# Designing a minibinder against TsaE

A tyrosine on a loop, just ahead of a β-strand, is the landmark of this site on TsaE, a tRNA threonylcarbamoyladenosine biosynthesis protein from Bacilli. Every structure and binding outcome here is a prediction drawn from a modelled interface, not a measurement.

Target sequence: MFEVHTTSQEETMALGKRLGEKIFANSCVILEGDLGAGKTTLTKGIAVGLGIDRVIKSPTYTLIREYRKGRLPLFHMDMYRIEESGGASEVGLEEYFYAGGVCVVEWAQYIEDELPSTFLKVKIDRVGDGESERVIRLIPHGKEYEEFIKKLEVTDE

Starting binder, 67 residues: SRFATVRDPDDVITYVILYDEADFADGEDAGIDRVLRRFAASDGYDARDPRFVRLFRRDMRAVLARR

Here is the predicted structure of the unmutated complex.
């Protein structure tokens, strides 16, 4: 596990950028955190790190946004309303996990049975009464994500 | 199904969006406009771009025709 403390939206974005610069094809990143915790900010950072120049917004009626103009495709998936579509199988969610891109998944508890067996979990929590302070925990599930975390810990010198 | 795949006119972003069968109770065109307004309001999409509106309508009609 790798834990990062951020004190601003800019620092949370910068963490996302580091993730996006180093993340690999066929990866799944699960975001956990309350509304307003910073999931969208982190996703914007990931997109920047991939070289995608479009702004990410928190969707309410969009299940998936595919961004294909970067180092890897970004599949931003908000599963809160997935059952309204007829379910994950109807949408064909499994194909996204193996489409050569990065899946960034919000509300993954609604698709537990469809998730790949390995993934990176990112938990974003507020700190005390601070408006912009966060503790962000990067929790690898699988060997490839354990190796990814090691790459993040290595700083350029 | 209650989802549709639509594209932006610059082919940068593809969206998989939700709709409700009840959206079309007043006819196809009114229903498509209702879905477009809801999508634009919630997802920050520019519903004033005539290129996007045209593509959105085309993509929605294709989805509805397959039902």
């Amino acid at each position: 596990m790798f834990e990062v403390h951020t004190t601003s939206q800019e620092e949370t974005m910068a963490l996302g950028k580091r993730l996006g610069e180093k993340i690999f094809a066929n990866s799944c990143v699960i975001l956990e955190g309350d509304l307003g915790a910073g999931k969208t900010t982190l996703t914007k950072g990931i997109a920047v790190g991939l070289g995608i120049d479009r702004v990410i917004k928190s969707p309410t009626y969009t299940l998936i946004r595919e961004y294909r103009k970067g180092r890897l495709p970004l599949f931003h998936m908000d599963m809160y309303r997935i059952e309204e579509s007829g379910g994950a199988s109807e949408v064909g969610l499994e194909e996204y996990f193996y489409a050569g891109g990065v899946c960034v998944v919000e509300w993954a508890q609604y698709i537990e049975d469809e998730l790949p067996s390995t993934f990176l979990k990112v938990k974003i929590d507020r700190v005390g009464d601070g408006e912009s302070e966060r503790v962000i925990r990067l929790i690898p599930h699988g060997k490839e994500y354990e190796e990814f975390i090691k790459k993040l810990e290595v700083t350029d010198e | 199904s209650r989802f549709a795949t639509v594209r932006d006119p610059d082919d940068v972003i593809t969206y998989v969006i939700l709709y409700d069968e009840a959206d079309f109770a007043d006819g196809e065109d009114a229903g498509i406009d209702r879905v477009l307004r809801r999508f634009a309001a919630s997802d920050g999409y520019d519903a004033r771009d005539p290129r996007f509106v045209r593509l959105f309508r085309r993509d929605m009609r294709a989805v509805l025709a397959r039902r």

The landmark is target Tyr61. The binder's second strand pairs with the target strand running from Leu63 to Tyr67, while its first helix lies against Tyr61 and Thr62. Every replacement is made in the binder, and each mutant is built on and compared with the baseline, the best design so far.

## The surface around Tyr61 and Arg65

Upon Y15F and R38L, the complex is predicted to form more readily. Phe15, on the second strand, keeps the tyrosine's packing against target Thr62 and Arg65, and Leu38, on the helix, keeps the arginine's against Tyr61. Binder Phe3 and Ile17 gain packing, while Val12, Val16 and Leu18 give up some contacts. A less polar surface may suit this patch, but neither replacement can take sole credit. Both enter the baseline.

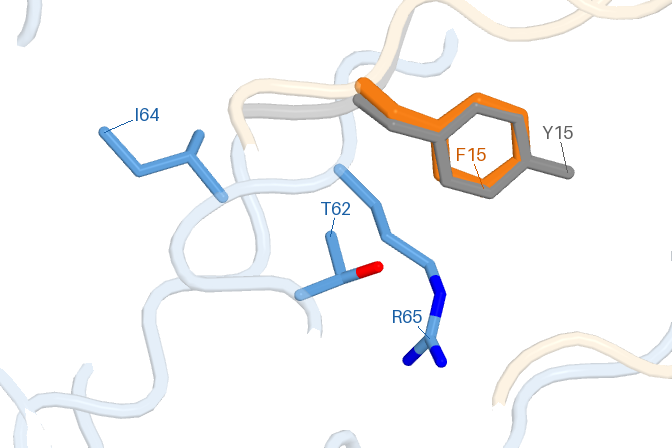
Y15F beside target Thr62, Ile64 and Arg65, with the old side chain gray, the new one orange and target residues blue. These views use one predicted model apiece and draw its polar contacts as dashes; the description keeps to bonds found in a majority of the models.

Relative to the baseline, L38M with S42T weakens the predicted association. Both new helix residues still touch target Tyr61, but Thr42 lacks the serine's hydrogen bond to its backbone. That loss or methionine's flexibility may outweigh a new hydrogen bond from binder Tyr45 to target Arg54.

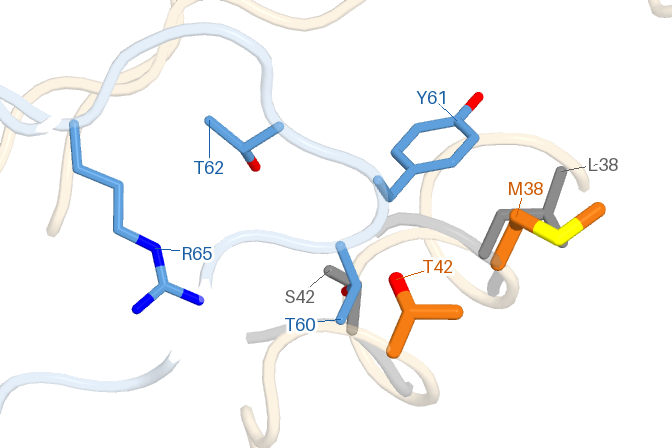
S42T and L38M near target Thr60, Tyr61, Thr62 and Arg65.

With F15E and V35R, the binder is expected to underperform the baseline badly, and no reliable complex emerges. Phe15 had rested on target Thr62 and Arg65, and helix residue Val35 on Tyr61. Charging these nonpolar contacts plausibly carries a desolvation cost, though either replacement could be responsible.

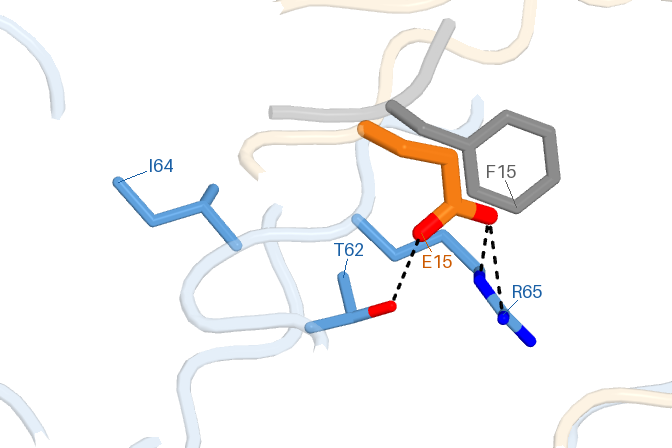
F15E beside target Thr62, Ile64 and Arg65.

## The loop facing Arg54

The bottom line on D10Y is poorer predicted binding. Binder Asp10 forms a salt bridge with target Arg54, whereas the neutral tyrosine finds no lasting partner. Other contacts shift, but the lost charge pair is the simplest explanation.

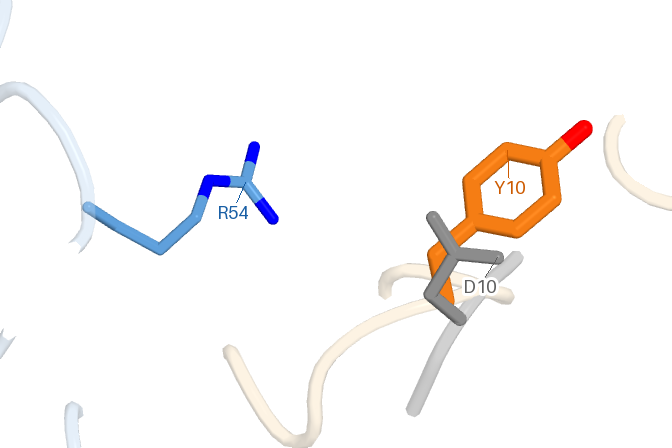
D10Y near target Arg54.

## The helix and the central strand

Upon S42G, the modelled complex forms less readily. Binder Ser42 packs against target Tyr61 and hydrogen-bonds to its backbone, while glycine only grazes Ser58 and Thr60. Binder Phe3 also loses packing, and glycine may make the helix less stable.

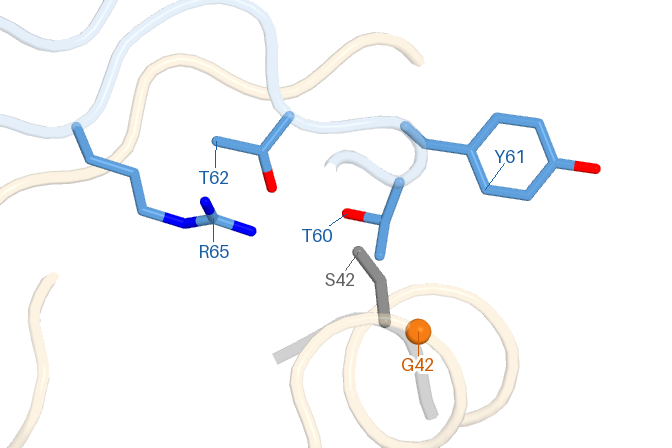
S42G near target Thr60, Tyr61, Thr62 and Arg65.

Compared with the baseline, F39Y with D43Q greatly weakens the predicted association, leaving the binder without a dependable placement. In the baseline helix, Phe39 lies against target Tyr61, and Asp43 hydrogen-bonds to Thr62 and pairs with Arg65. Glutamine cannot form that salt bridge, and tyrosine adds a hydroxyl to a nonpolar contact. Either could matter.

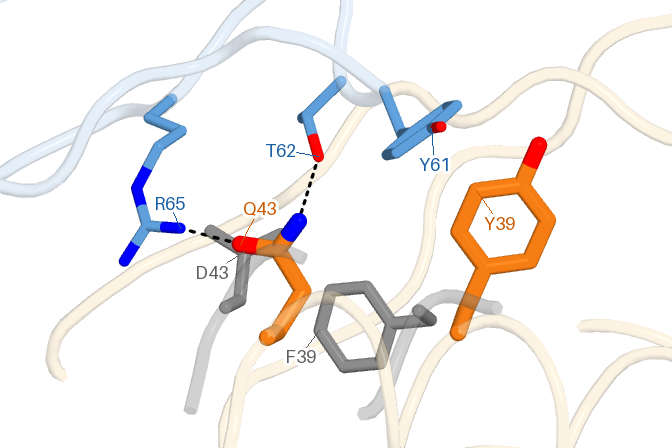
D43Q and F39Y near target Tyr61, Thr62 and Arg65.

Carrying L18F, the binder is predicted to underperform the baseline. At the end of the second strand, Leu18 packs against target Arg81, Glu84 and Ser85. Phenylalanine trades Glu84 for Leu63, and the backbone hydrogen bond moves from Arg81 to Tyr61. The rigid ring probably fits this corner less well.

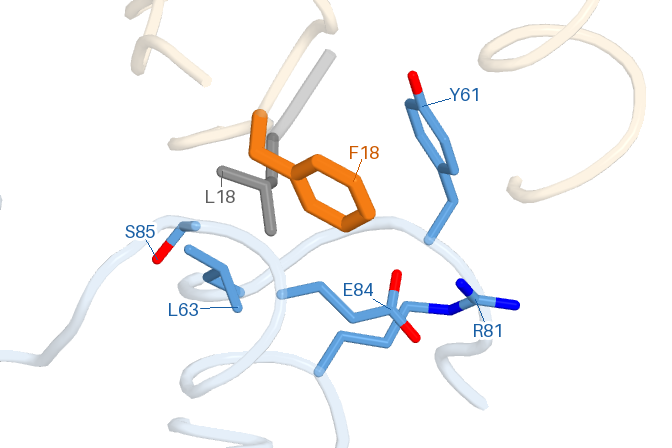
L18F among target Tyr61, Leu63, Arg81, Glu84 and Ser85.

For L38I with D43P, the verdict is much poorer predicted binding, with no credible docked structure. Proline removes Asp43's means of bonding to target Thr62 and Arg65 and tends to disrupt helices. It is the likelier culprit, although β-branched Ile38 could also disturb packing on Tyr61.

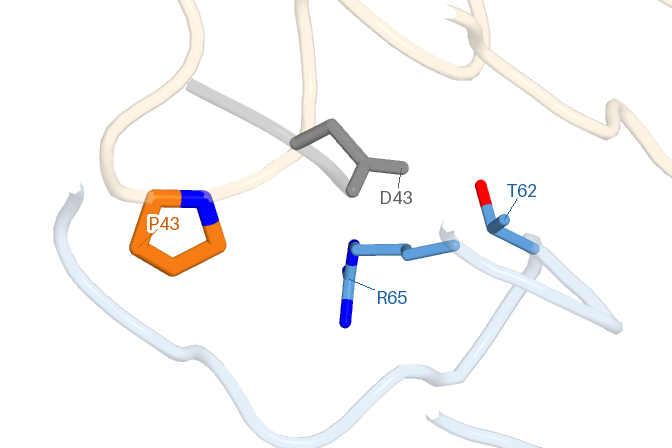
D43P near target Thr62 and Arg65, with the mutant laid onto the earlier design's pose.

Upon F15Y and L38K, the complex is expected to form less readily. The restored binder tyrosine still packs against target Thr62 and Arg65, but Lys38 scarcely reaches Tyr61. This resembles the starting pair and again suggests a preference for nonpolar side chains, without separating the two positions.

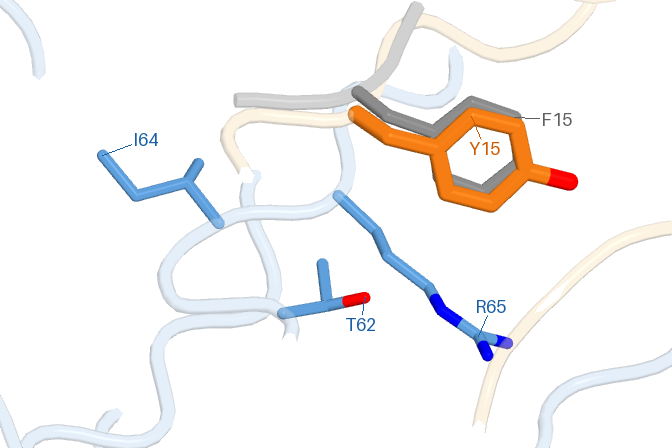
F15Y beside target Thr62, Ile64 and Arg65.

Against the baseline, S42W sharply weakens the modelled association. Tryptophan packs against target Thr60 and Tyr61 but loses the serine's hydrogen bond, and new contacts from binder Asp43 do not compensate. Alongside glycine and threonine, this suggests a space suited to serine's small, unbranched, polar side chain.

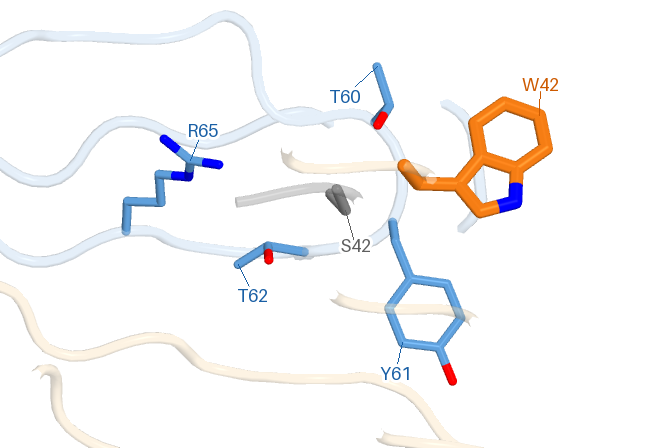
S42W near target Thr60, Tyr61, Thr62 and Arg65.

## Along the paired strands

With I13F and V16H, the binder is predicted to fall far below the baseline, and its position becomes uncertain. Binder Ile13 had packed against target Arg54 and Tyr67, while Val16 touched Ile64 and made backbone hydrogen bonds with Leu63 and Ile64. Both are β-branched residues that favor strands, and rings may crowd the pairing.

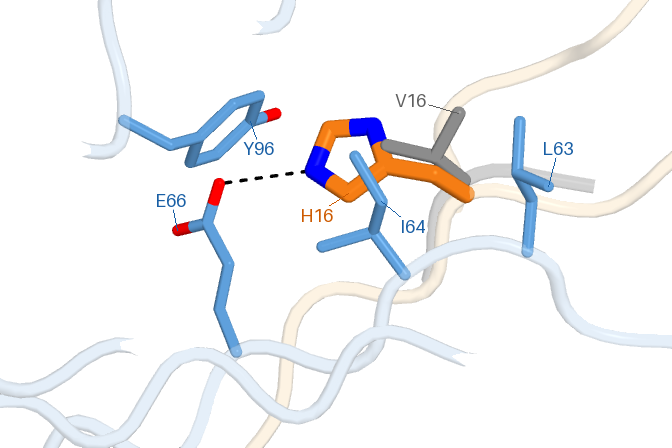
V16H near target Leu63, Ile64, Glu66 and Tyr96.

The bottom line on T14Y with V16W is far poorer predicted binding, without a trustworthy complex. Binder Thr14 normally pairs its backbone with target Glu66, next to Val16 on the same face of the strand. Bulk may be the problem, but neither ring at position 16 is tested alone.

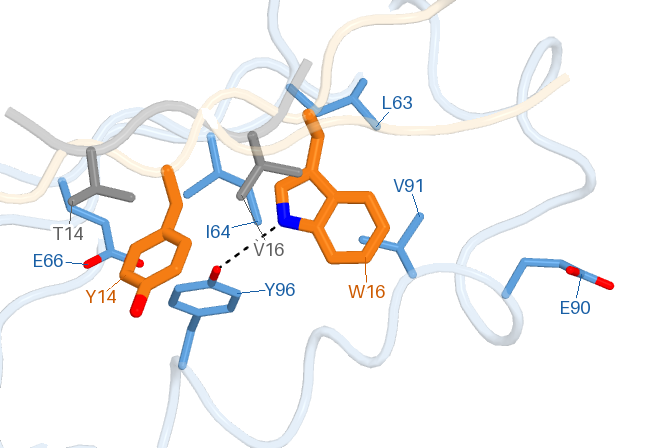
V16W and T14Y near target Leu63, Ile64, Glu66, Glu90, Val91 and Tyr96.

Upon V12E, the complex is predicted to form more readily. Binder Val12 packs against target Arg54, whereas Glu12 packs against Lys69 and makes a backbone hydrogen bond with Arg68, extending the strand pairing. Negative charge plausibly suits this basic neighborhood, although Glu12 shows no salt bridge. V12E joins the baseline.

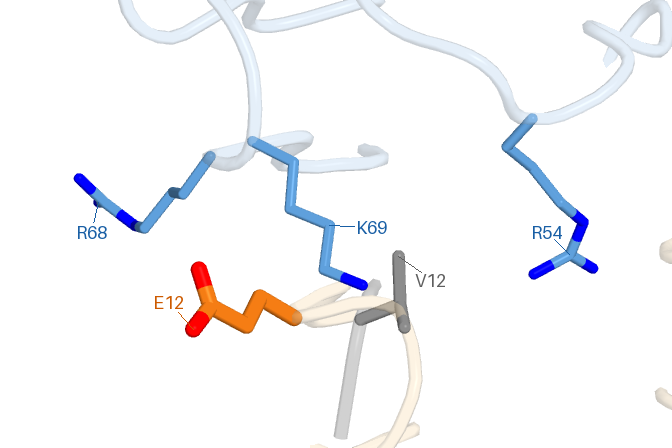
V12E near target Arg54, Arg68 and Lys69.

## The first strand and the Arg54 side

Relative to this new baseline, T5L weakens the predicted association. Neither threonine nor leucine at this first-strand position keeps steady contact with the target. Contacts shift at binder Phe3, Ile17, Leu18 and elsewhere, but they offer no clear explanation.

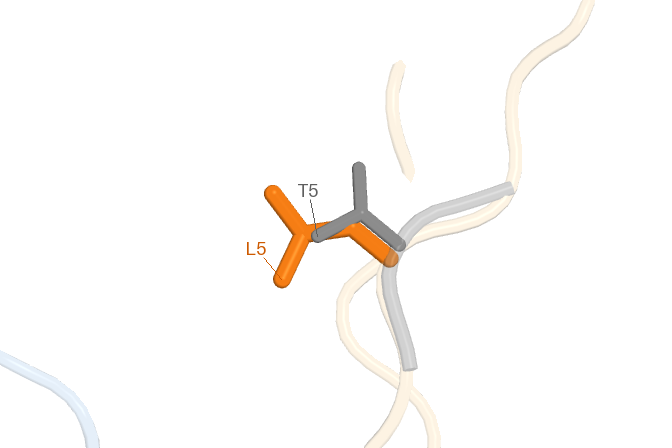
T5L, with no target residue close enough to draw.

Carrying I13V and D23L, the binder is expected to underperform the baseline by a wide margin. Val13 still touches target Arg54 and Tyr67, and loop position 23 has no steady target contact before or after. Binder Glu12 comes close to target Asp53, a possible repulsion, but the blame cannot be assigned to one replacement.

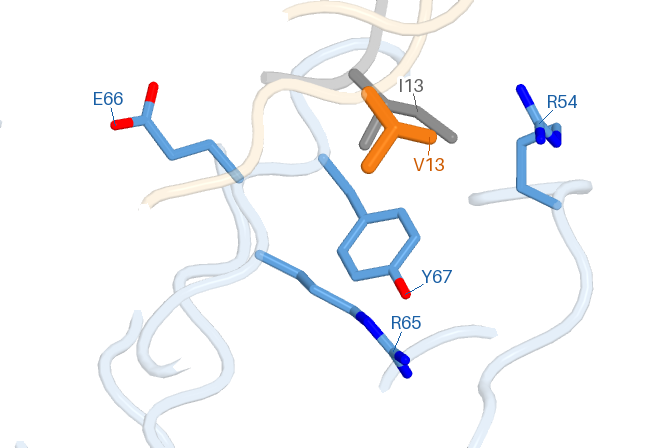
I13V near target Arg54, Arg65, Glu66 and Tyr67.

For D8F, the verdict is poorer predicted binding. In the baseline, first-strand Asp8 forms a salt bridge with target Arg54, while phenylalanine makes no lasting contact. As at position 10, an aromatic ring seems a poor substitute for an acid facing this arginine.

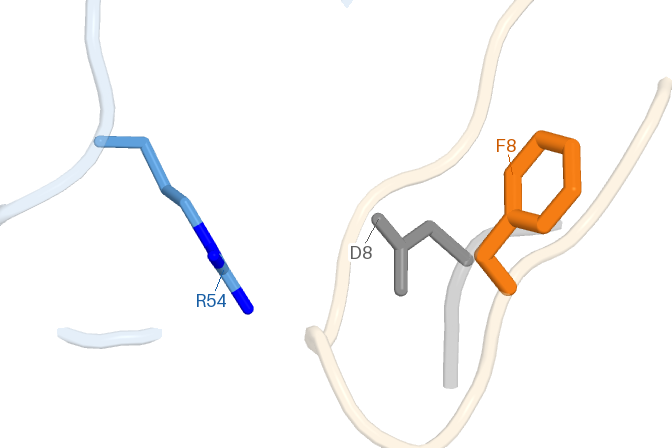
D8F near target Arg54.

## The helix and strand contacts revisited

Upon S42G, now in the Glu12 background, the modelled complex forms less readily. Here binder Ser42 packs against target Tyr61 without the earlier hydrogen bond, and glycine merely brushes Lys57 and Arg65. Serine's value therefore seems to include packing or helix stability.

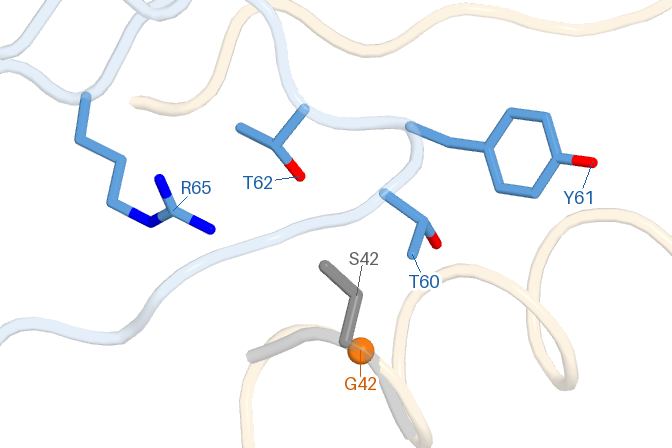
S42G near target Thr60, Tyr61, Thr62 and Arg65.

Compared with the baseline, I13L greatly weakens the predicted association. Leucine touches the same target residues, Arg54 and Tyr67. Binder Leu18 loses its hydrogen bond to Arg81 while Ser1 and Asp43 gain contacts, which hardly explains so large a drop. Since mutants containing valine or phenylalanine here also fare badly, isoleucine's exact shape may matter.

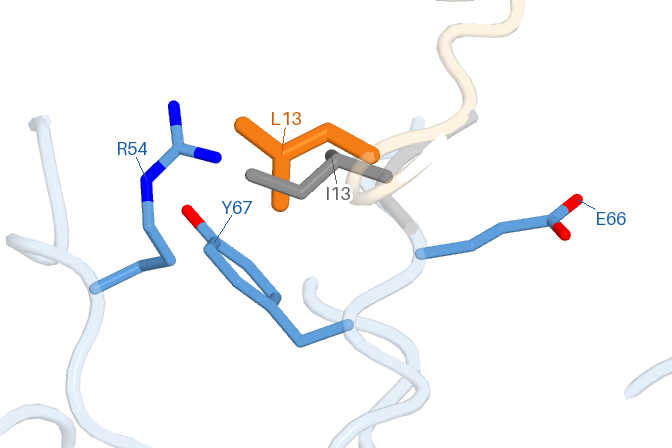
I13L near target Arg54, Glu66 and Tyr67.

With D11V and F39Y, the binder is predicted to perform far below the baseline, and no convincing arrangement is found. Valine cannot keep the salt bridge from binder loop residue Asp11 to target Arg54, and tyrosine alters the ring packed against Tyr61. Both mutants containing F39Y lose their placement, but each also removes a salt-bridging aspartate.

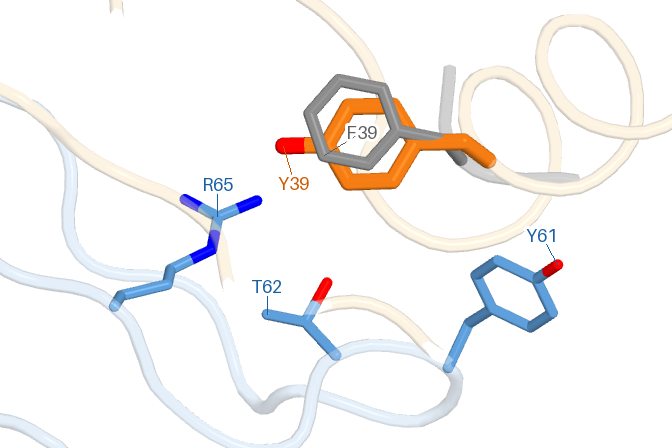
F39Y near target Tyr61, Thr62 and Arg65.

## What the target wants

The best design carries Y15F, R38L and V12E. It is predicted to bind far better than the starting design, and its interface is modelled with confidence.

Final binder: SRFATVRDPDDEITFVILYDEADFADGEDAGIDRVLRLFAASDGYDARDPRFVRLFRRDMRAVLARR

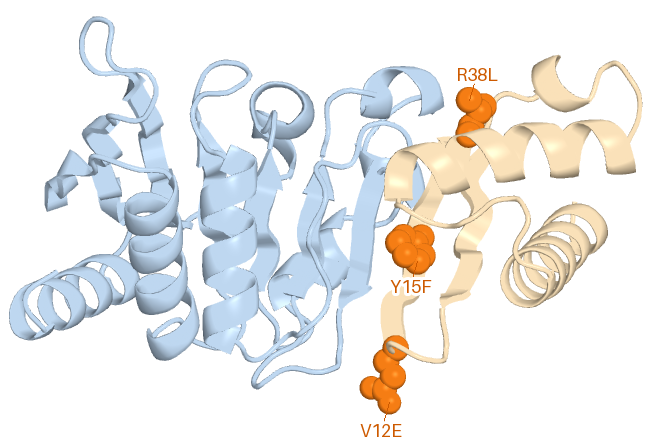
The final complex, with the target pale blue, the binder pale orange and side chains that differ from the start as orange spheres.

The predictions favor a binder strand whose backbone pairs with target Leu63, Ile64, Glu66 and Arg68, through binder Val16, Thr14 and Glu12. Along it, they favor isoleucine at 13, compact β-branched residues at 14 and 16, and leucine at 18. Binder Phe3 adds packing against target Leu63, Ser85, Glu90 and Val91, though it is never varied.

Around target Tyr61 and Thr62, the preferred surface is largely nonpolar, made of binder Phe15, Ile17, Leu38 and Phe39, with a small serine at 42. The basic target residues favor acids: binder Asp8 and Asp11 at Arg54, Asp10 and Glu12 near Lys69, and Asp43 at Arg65.

The predictions argue against removing those acids, charging the nonpolar patch, crowding the paired strand with new rings, or putting glycine, proline or tryptophan on the helix's contact face. Several of these preferences rest on paired replacements and are less certain for any single position.